The target is a NinX family phage protein from Chromobacterium haemolyticum.

Target sequence: MEMNGIETPTLTGAALDYAVAVASGQKNPQPGLDGGCVVSHGHTLHRFCPSTEWAHGGPLLDKFAVSVTPLSDAQWRAEEFITHETALGDEYLVATMRCIVMAELGQIVKVPEQLCRRDST

Starting nanobody, numbered sequentially along the chain: EVQLVESGGGLVQAGGFLRLSCELRGSTFGDSIFAWFRQAPGKEREFVAGMSWSTRYAEFVKGRFTISRDNAKSTVYLQMSSLKPEDTAIYFCARRRPYTEDSPGRSEVYWGRGTQVTVSS

Computed backbone of the complex, before any changes:
Amino acid sequence: MEMNGIETPTLTGAALDYAVAVASGQKNPQPGLDGGCVVSHGHTLHRFCPSTEWAHGGPLLDKFAVSVTPLSDAQWRAEEFITHETALGDEYLVATMRCIVMAELGQIVKVPEQLCRRDST
Amino acid sequence: EVQLVESGGGLVQAGGFLRLSCELRGSTFGDSIFAWFRQAPGKEREFVAGMSWSTRYAEFVKGRFTISRDNAKSTVYLQMSSLKPEDTAIYFCARRRPYTEDSPGRSEVYWGRGTQVTVSS
């Protein structure tokens, strides 16, 4: 599986969801057939969308000590309590998930090539 | 079992310097996330410096302190210079392992017992 190095502050969509899966210790994160991120739950694979689905992202908010501050109508700043790592995003969950990834994995993360494609398909 | 042992505190005159040490015992040093916090009498514990993939500092540090690590010695340092009476506090080392699904509760943080720093005017 070919991996691309992606700057954490630029992660969005399935690439961000994959990075969050790695950062949060989800089992067997990988590209799904539809181009999204999937993880193992028991013996089945489930779509994992913490950056856009509150049902997926909410449990992570409970697990990580991240504060989130609105900077404007279209920008949020997240900060991790222990390291004071920060991230920005145009949505609450995007800023939060980037912050988790920044704190756990750092400035650059490896993401499967299949999850990095946007407009070419 | 898992212990954080701080040392290096003491009494120093304003403008002086100290190096605090925090040794991790009973666990793998590797990917751990470390920070220094401090608490003055009658005040809440506050962030001083953090280390993950990079280093972060509280604004009041203003370049006077440097956090570093020595993997061979399983030790994190806080090099303090240009000390001020306002820096008088108990300094605590904090350690967090990277998150996993098996982590109990919220982000589990281990704290040392602290080392006293007293800066005389």

All structures and binding outcomes here are computational predictions, and none has been measured.

Problem: A variant changes the nanobody's Ala35 to Ile, Ser54 to Leu, Tyr99 to Ser and Thr100 to Val. Ala35 rests on target Ile82, and Ser54 hydrogen-bonds to target Glu85. In CDR3, Tyr99 lies against target Ser24, Lys63 and Phe64, with a backbone hydrogen bond to Glu104, while Thr100 grazes target Ser24 and Gly25. How does predicted binding shift, if at all?

Solution: It shifts sharply downward, and the parent sequence stays. No reliable pose emerges, and the four mutations cannot be judged separately.

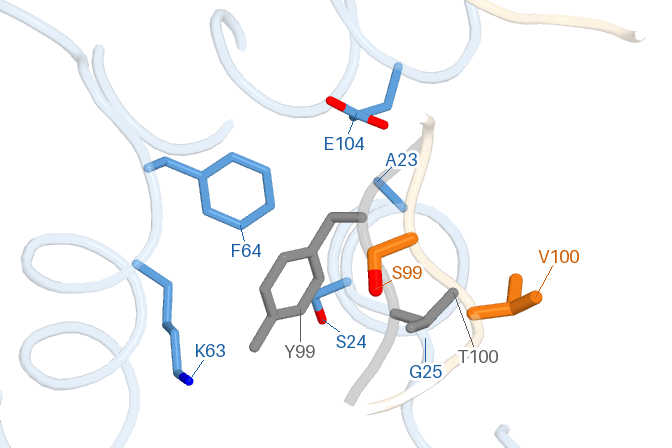
Tyr99 to Ser and Thr100 to Val, overlaid on the parent's pose near target Ser24 and Phe64, with old side chains gray, new ones orange and target residues blue. Only one of the repeated predictions is pictured each time, with dashes for its possible hydrogen bonds; the text goes by what most predictions agree on, which may be fewer bonds.

Problem: CDR3's Glu101 brushes target Ser24, Gly25 and Gln26. What verdict would you give Glu101 to Ser?

Solution: Neutral; predicted binding is flat, and the mutation is dropped. Ser101 forms a backbone-to-backbone hydrogen bond with target Gly25, apparently adding little.

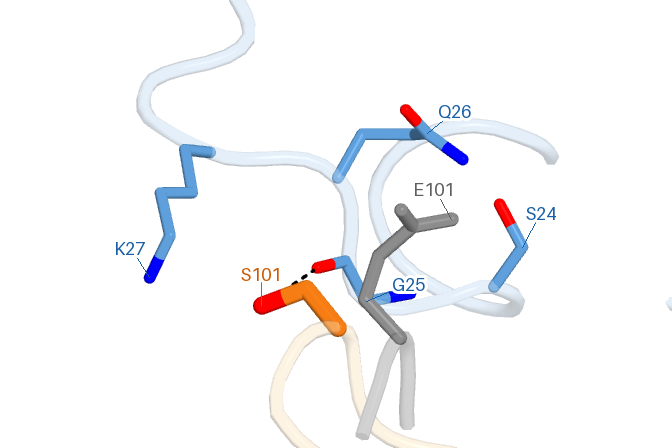
Glu101 to Ser beside target Ser24, Gly25 and Gln26.

Problem: Ile33 in CDR1 contacts target Thr83, and Trp53 in CDR2 contacts target Gly106. Would Ile33 to Trp, Trp53 to Tyr, Tyr99 to Ala and Thr100 to Ala together mature affinity?

Solution: No, they erode predicted affinity and are discarded. The complex is too uncertain to interpret. Tryptophan might crowd target Thr83, but its effect is not isolated.

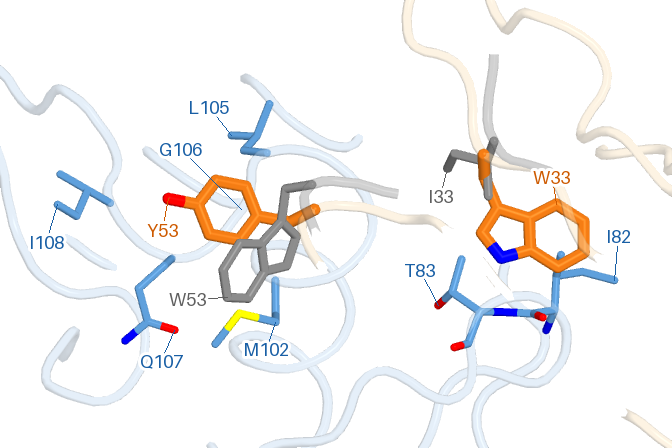
Trp53 to Tyr and Ile33 to Trp, overlaid on the parent's pose near target Thr83 and Gly106.

Problem: CDR2's Ser52 touches target Thr83 and, like Ser54, hydrogen-bonds to target Glu85. Claim: combining Ile33 to Gly, Ser52 to Ala, Ser54 to Lys and Tyr99 to Leu beats the parent sequence. Agree or disagree?

Solution: Disagree; predicted binding is far worse, with no dependable pose, so the parent sequence stands. Removing both hydroxyls facing target Glu85 and the side chain at 33 may contribute.

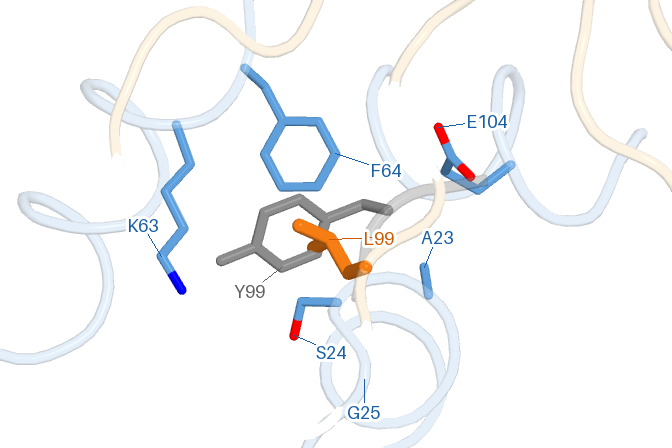
Tyr99 to Leu near target Ser24, Lys63 and Phe64.

Problem: What is the expected affinity change for Ser52 to Asp alone, replacing that hydrogen-bond partner of target Glu85?

Solution: A large predicted decrease, and the variant is rejected. No convincing complex forms, probably because aspartate brings a negative charge beside the target's glutamate.

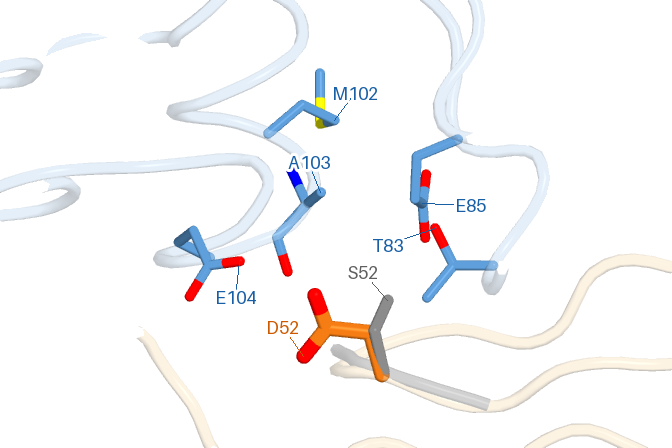
Ser52 to Asp, overlaid on the parent's pose beside target Thr83 and Glu85.

Problem: CDR2's Arg56 lies against target Thr83 and His84. How does Arg56 to Ser shift predicted binding?

Solution: It hardly shifts, so Arg56 remains. Serine hydrogen-bonds to the backbone of target Thr83, perhaps offsetting the lost packing.

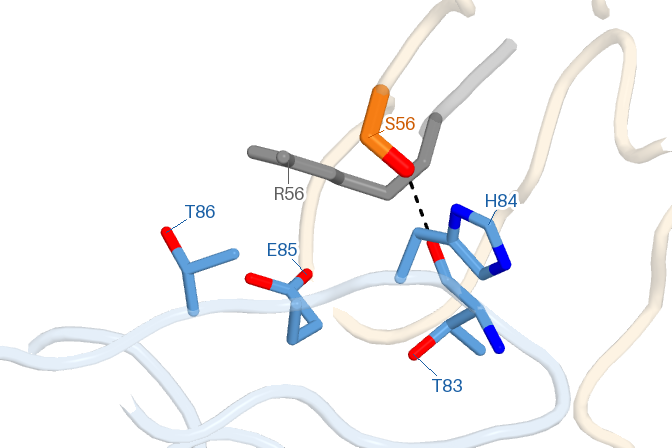
Arg56 to Ser beside target Thr83 and His84.

Problem: CDR2's Gly50 makes only glancing contact with target Ile82 and Thr83. What is your verdict on Gly50 to Ser?

Solution: Favourable; predicted binding goes up, and this becomes the parent sequence. Ser50 nestles against target Thr83 and hydrogen-bonds to its backbone. That small polar anchor seems to outweigh Ser52 losing its packing on target Thr83 and its bond to Glu85.

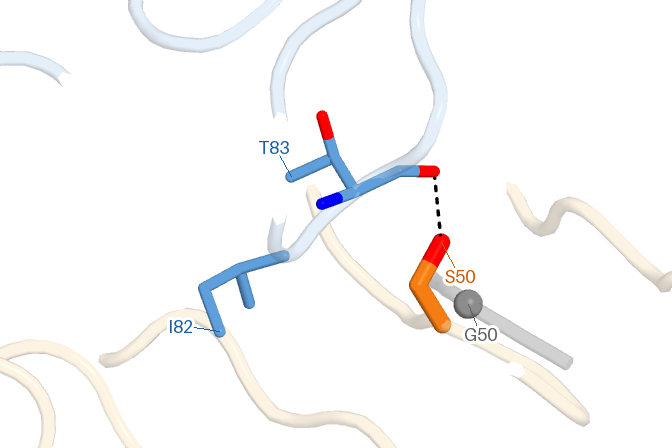
Gly50 to Ser beside target Ile82 and Thr83.

Problem: Ser52 now only skims target Thr83, Glu85 and Ala103. Would Ser52 to Asp be affinity-maturing in this setting?

Solution: No, predicted affinity falls, and Ser52 stays. Asp52 sits near the like charge of target Glu85. Ser54 loses its hydrogen bond to that glutamate, and Ser107 loses its backbone-to-backbone bond with target Lys63. Repulsion would explain both aspartate results: even a lightly engaged position can be sensitive to charge.

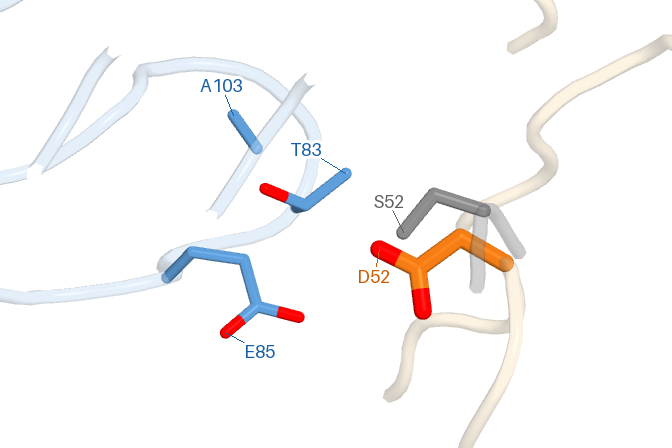
Ser52 to Asp near target Thr83, Glu85 and Ala103.

Problem: CDR3's Pro104 has no consistent contact with the target. Claim: Pro104 to Lys makes a better binder. Agree or disagree?

Solution: Disagree; predicted binding is about equal, and proline is retained. Lysine finds no lasting partner either, which likely explains the result, although Tyr99 regains a backbone hydrogen bond to target Glu104 that had lapsed in this parent sequence.

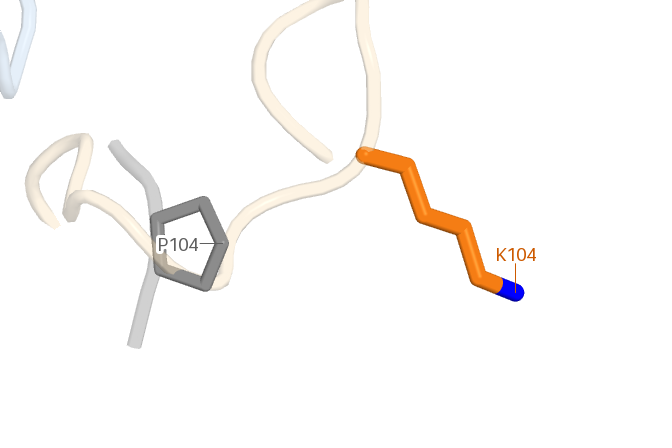
Pro104 to Lys, with the parent overlaid on the new pose and no target residue close enough to draw.

Problem: CDR3's Pro98 also lacks a regular target contact. What affinity change is expected for Pro98 to Tyr?

Solution: A predicted increase, and Tyr98 joins the parent sequence. It lies against target Glu104, and Tyr99 recovers its backbone bond to that residue. Since the previous variant restored this bond without benefit, the added aromatic packing is the likelier cause.

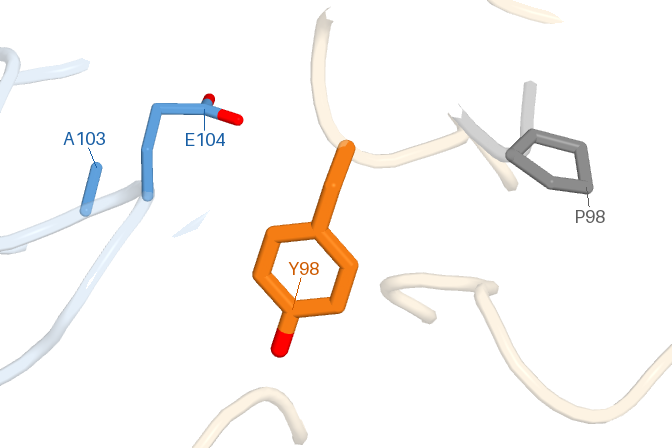
Pro98 to Tyr near target Ala103 and Glu104, with the parent overlaid on the new pose.

Problem: Trp53 now contacts target Leu105 and Gly106. Tyr99 lies on target Ser24, Lys63 and Phe64, hydrogen-bonding to Lys63 and Glu104. Thr100 has no stable partner, and Glu101 rests on target Gly25 and Lys27. How does predicted binding shift with Trp53 to Val, Tyr99 to Ala, Thr100 to Ile and Glu101 to Lys?

Solution: It shifts upward, and all four enter the parent sequence. Val53 keeps both contacts, while Ala99 keeps target Ser24, Phe64 and the backbone bond to Glu104. Ile100 settles on target Gly25, and Lys101 disengages. Ser103 and Gly105 gain backbone hydrogen bonds to target Lys63, and Arg56 moves its packing from target Glu85 to His84. CDR3 may fit more closely, but no single mutation earns the credit. Tyr99 to Ala also appeared in a losing combination, so context matters.

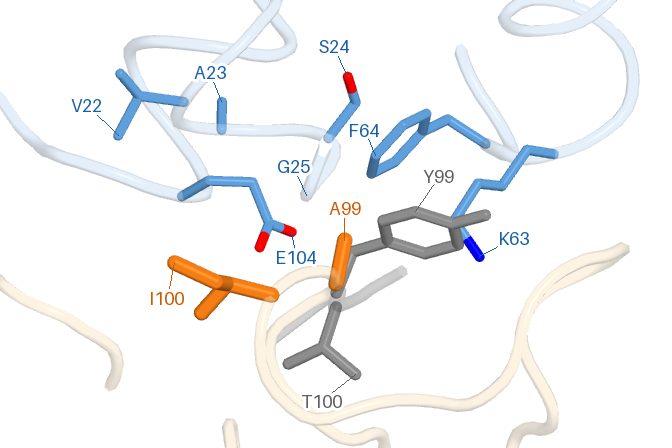
Tyr99 to Ala and Thr100 to Ile near target Ser24, Gly25, Lys63 and Phe64.

Problem: CDR1's Ala35 sits against target Ile82. What verdict does Ala35 to Val deserve?

Solution: Strongly unfavourable; predicted binding plunges, no trustworthy pose remains, and alanine stays. There is probably no room for a branched side chain, which also fits the earlier variant containing Ile35.

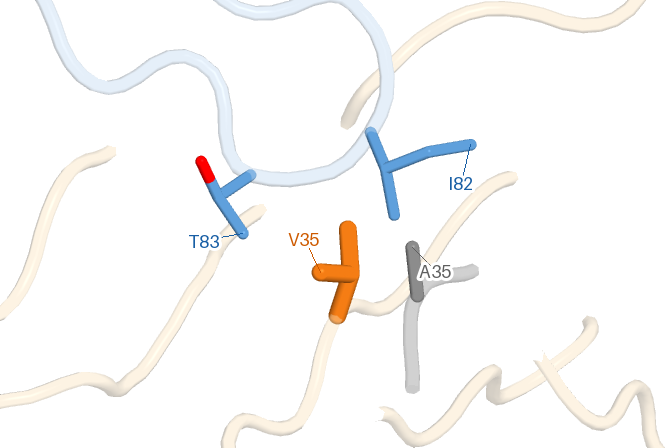
Ala35 to Val beside target Ile82 and Thr83.

Problem: Arg56 contacts target His84 and forms a salt bridge with Glu85. Ala99 and Ile100 cover target Ser24, Phe64 and Gly25, and Pro104 grazes target Lys63. Would Arg56 to His, Ala99 to Pro, Ile100 to Gly and Pro104 to Gly mature affinity?

Solution: No, predicted affinity drops steeply, and none is kept. The pose is unresolved. Proline lacks a backbone NH and glycines add flexibility, so CDR3 may lose its shape, though the cause is not isolated.

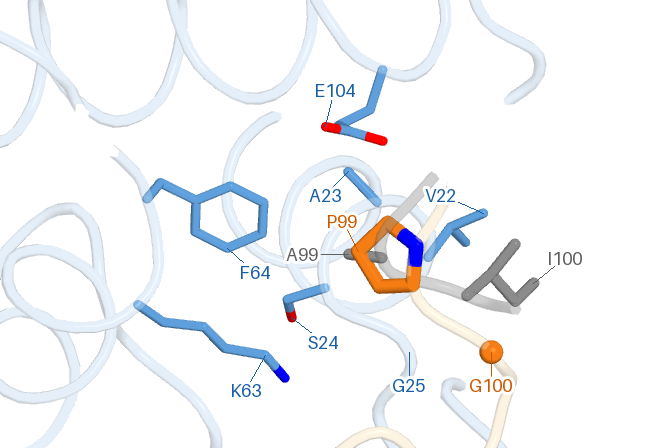
Ala99 to Pro and Ile100 to Gly near target Ser24, Gly25 and Glu104.

Problem: Ser50 touches target Thr83 and bonds to its backbone. Claim: Ser50 to Gly improves on the parent sequence. Agree or disagree?

Solution: Disagree; predicted binding is far worse, so Ser50 remains. Glycine merely brushes target Ile82 and Thr83, and Arg56's added packing on target Glu85 does not compensate. This reversal supports serine's role as an anchor.

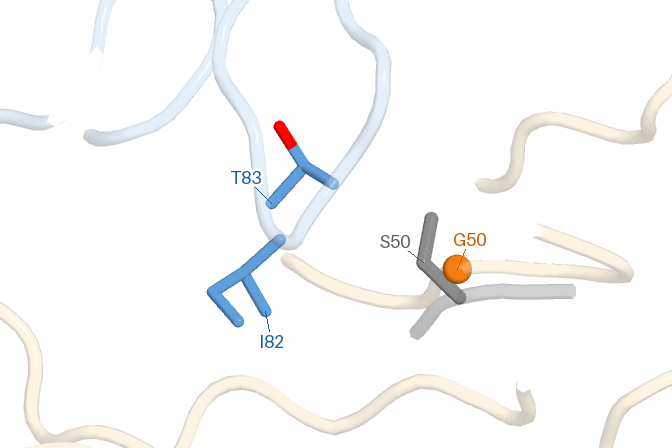
Ser50 to Gly beside target Ile82 and Thr83.

Problem: What affinity change is expected for Arg56 to Lys, given arginine's contact with target His84 and salt bridge to Glu85?

Solution: None to speak of is predicted, and arginine stays. Lysine rests on target Glu85 without the salt bridge. Together with the serine result, this suggests a tolerant position.

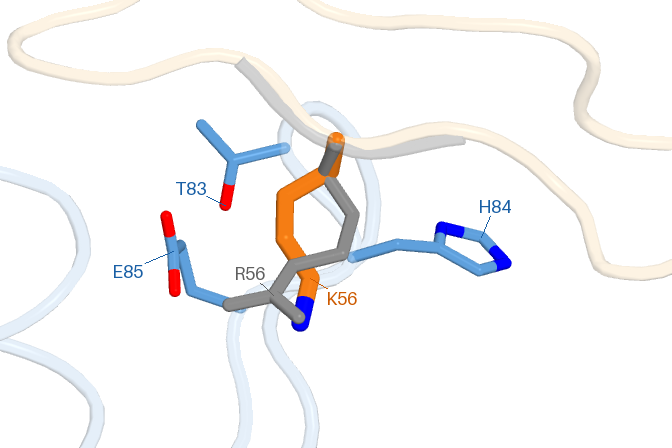
Arg56 to Lys near target His84 and Glu85.

Problem: CDR3's Arg96 forms salt bridges with target Glu80 and Glu104 and touches Ile82. How does Arg96 to Tyr shift predicted binding?

Solution: It shifts far downward, with no credible pose, and Arg96 is retained. Neutral tyrosine presumably cannot replace a positive charge shared between two carboxylates.

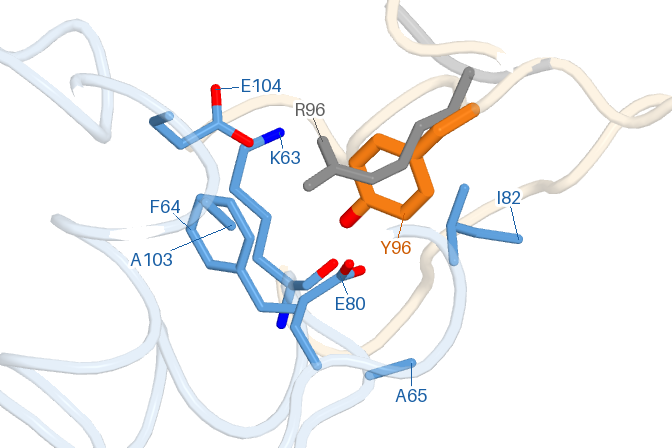
Arg96 to Tyr, overlaid on the parent's pose near target Glu80, Ile82 and Glu104.

The best design carries Gly50 to Ser, Trp53 to Val, Pro98 to Tyr, Tyr99 to Ala, Thr100 to Ile and Glu101 to Lys. It is predicted to bind far better than the start, with a confidently modelled interface.

Final sequence: EVQLVESGGGLVQAGGFLRLSCELRGSTFGDSIFAWFRQAPGKEREFVASMSVSTRYAEFVKGRFTISRDNAKSTVYLQMSSLKPEDTAIYFCARRRYAIKDSPGRSEVYWGRGTQVTVSS

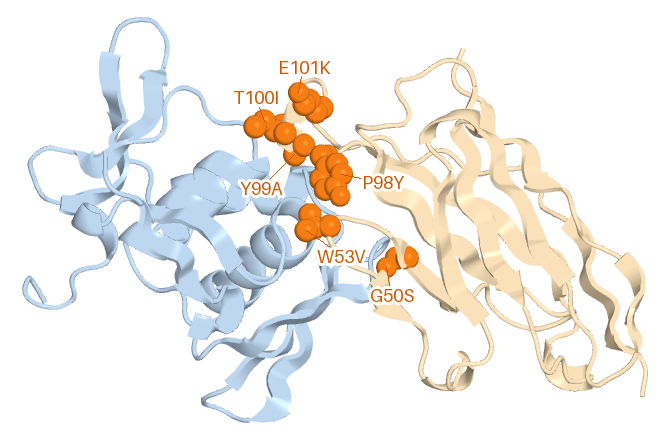
The final complex, with the target pale blue, the nanobody pale orange and mutated side chains as orange spheres.

The predictions favor a close fit around the target's Phe81 to His84 stretch, supplied by nanobody Ile33, Phe37, Phe47, Val109 and Trp111, with a small alanine at 35 and a hydrogen-bonding serine at 50. They favor arginine at 96 between target Glu80 and Glu104, and tyrosine at 98 against that Glu104. In the best model, Ser54 bonds to target Glu85, Arg106 pairs with target Asp62, and CDR3 backbone bonds hold target Lys63. Compact nonpolar residues at 53, 99 and 100 suit the surface as part of a combined change, while 56, 101 and 104 tolerate some substitution. The predictions disfavor branched bulk at 35, glycine at 50, negative charge at 52 and losing the arginine at 96.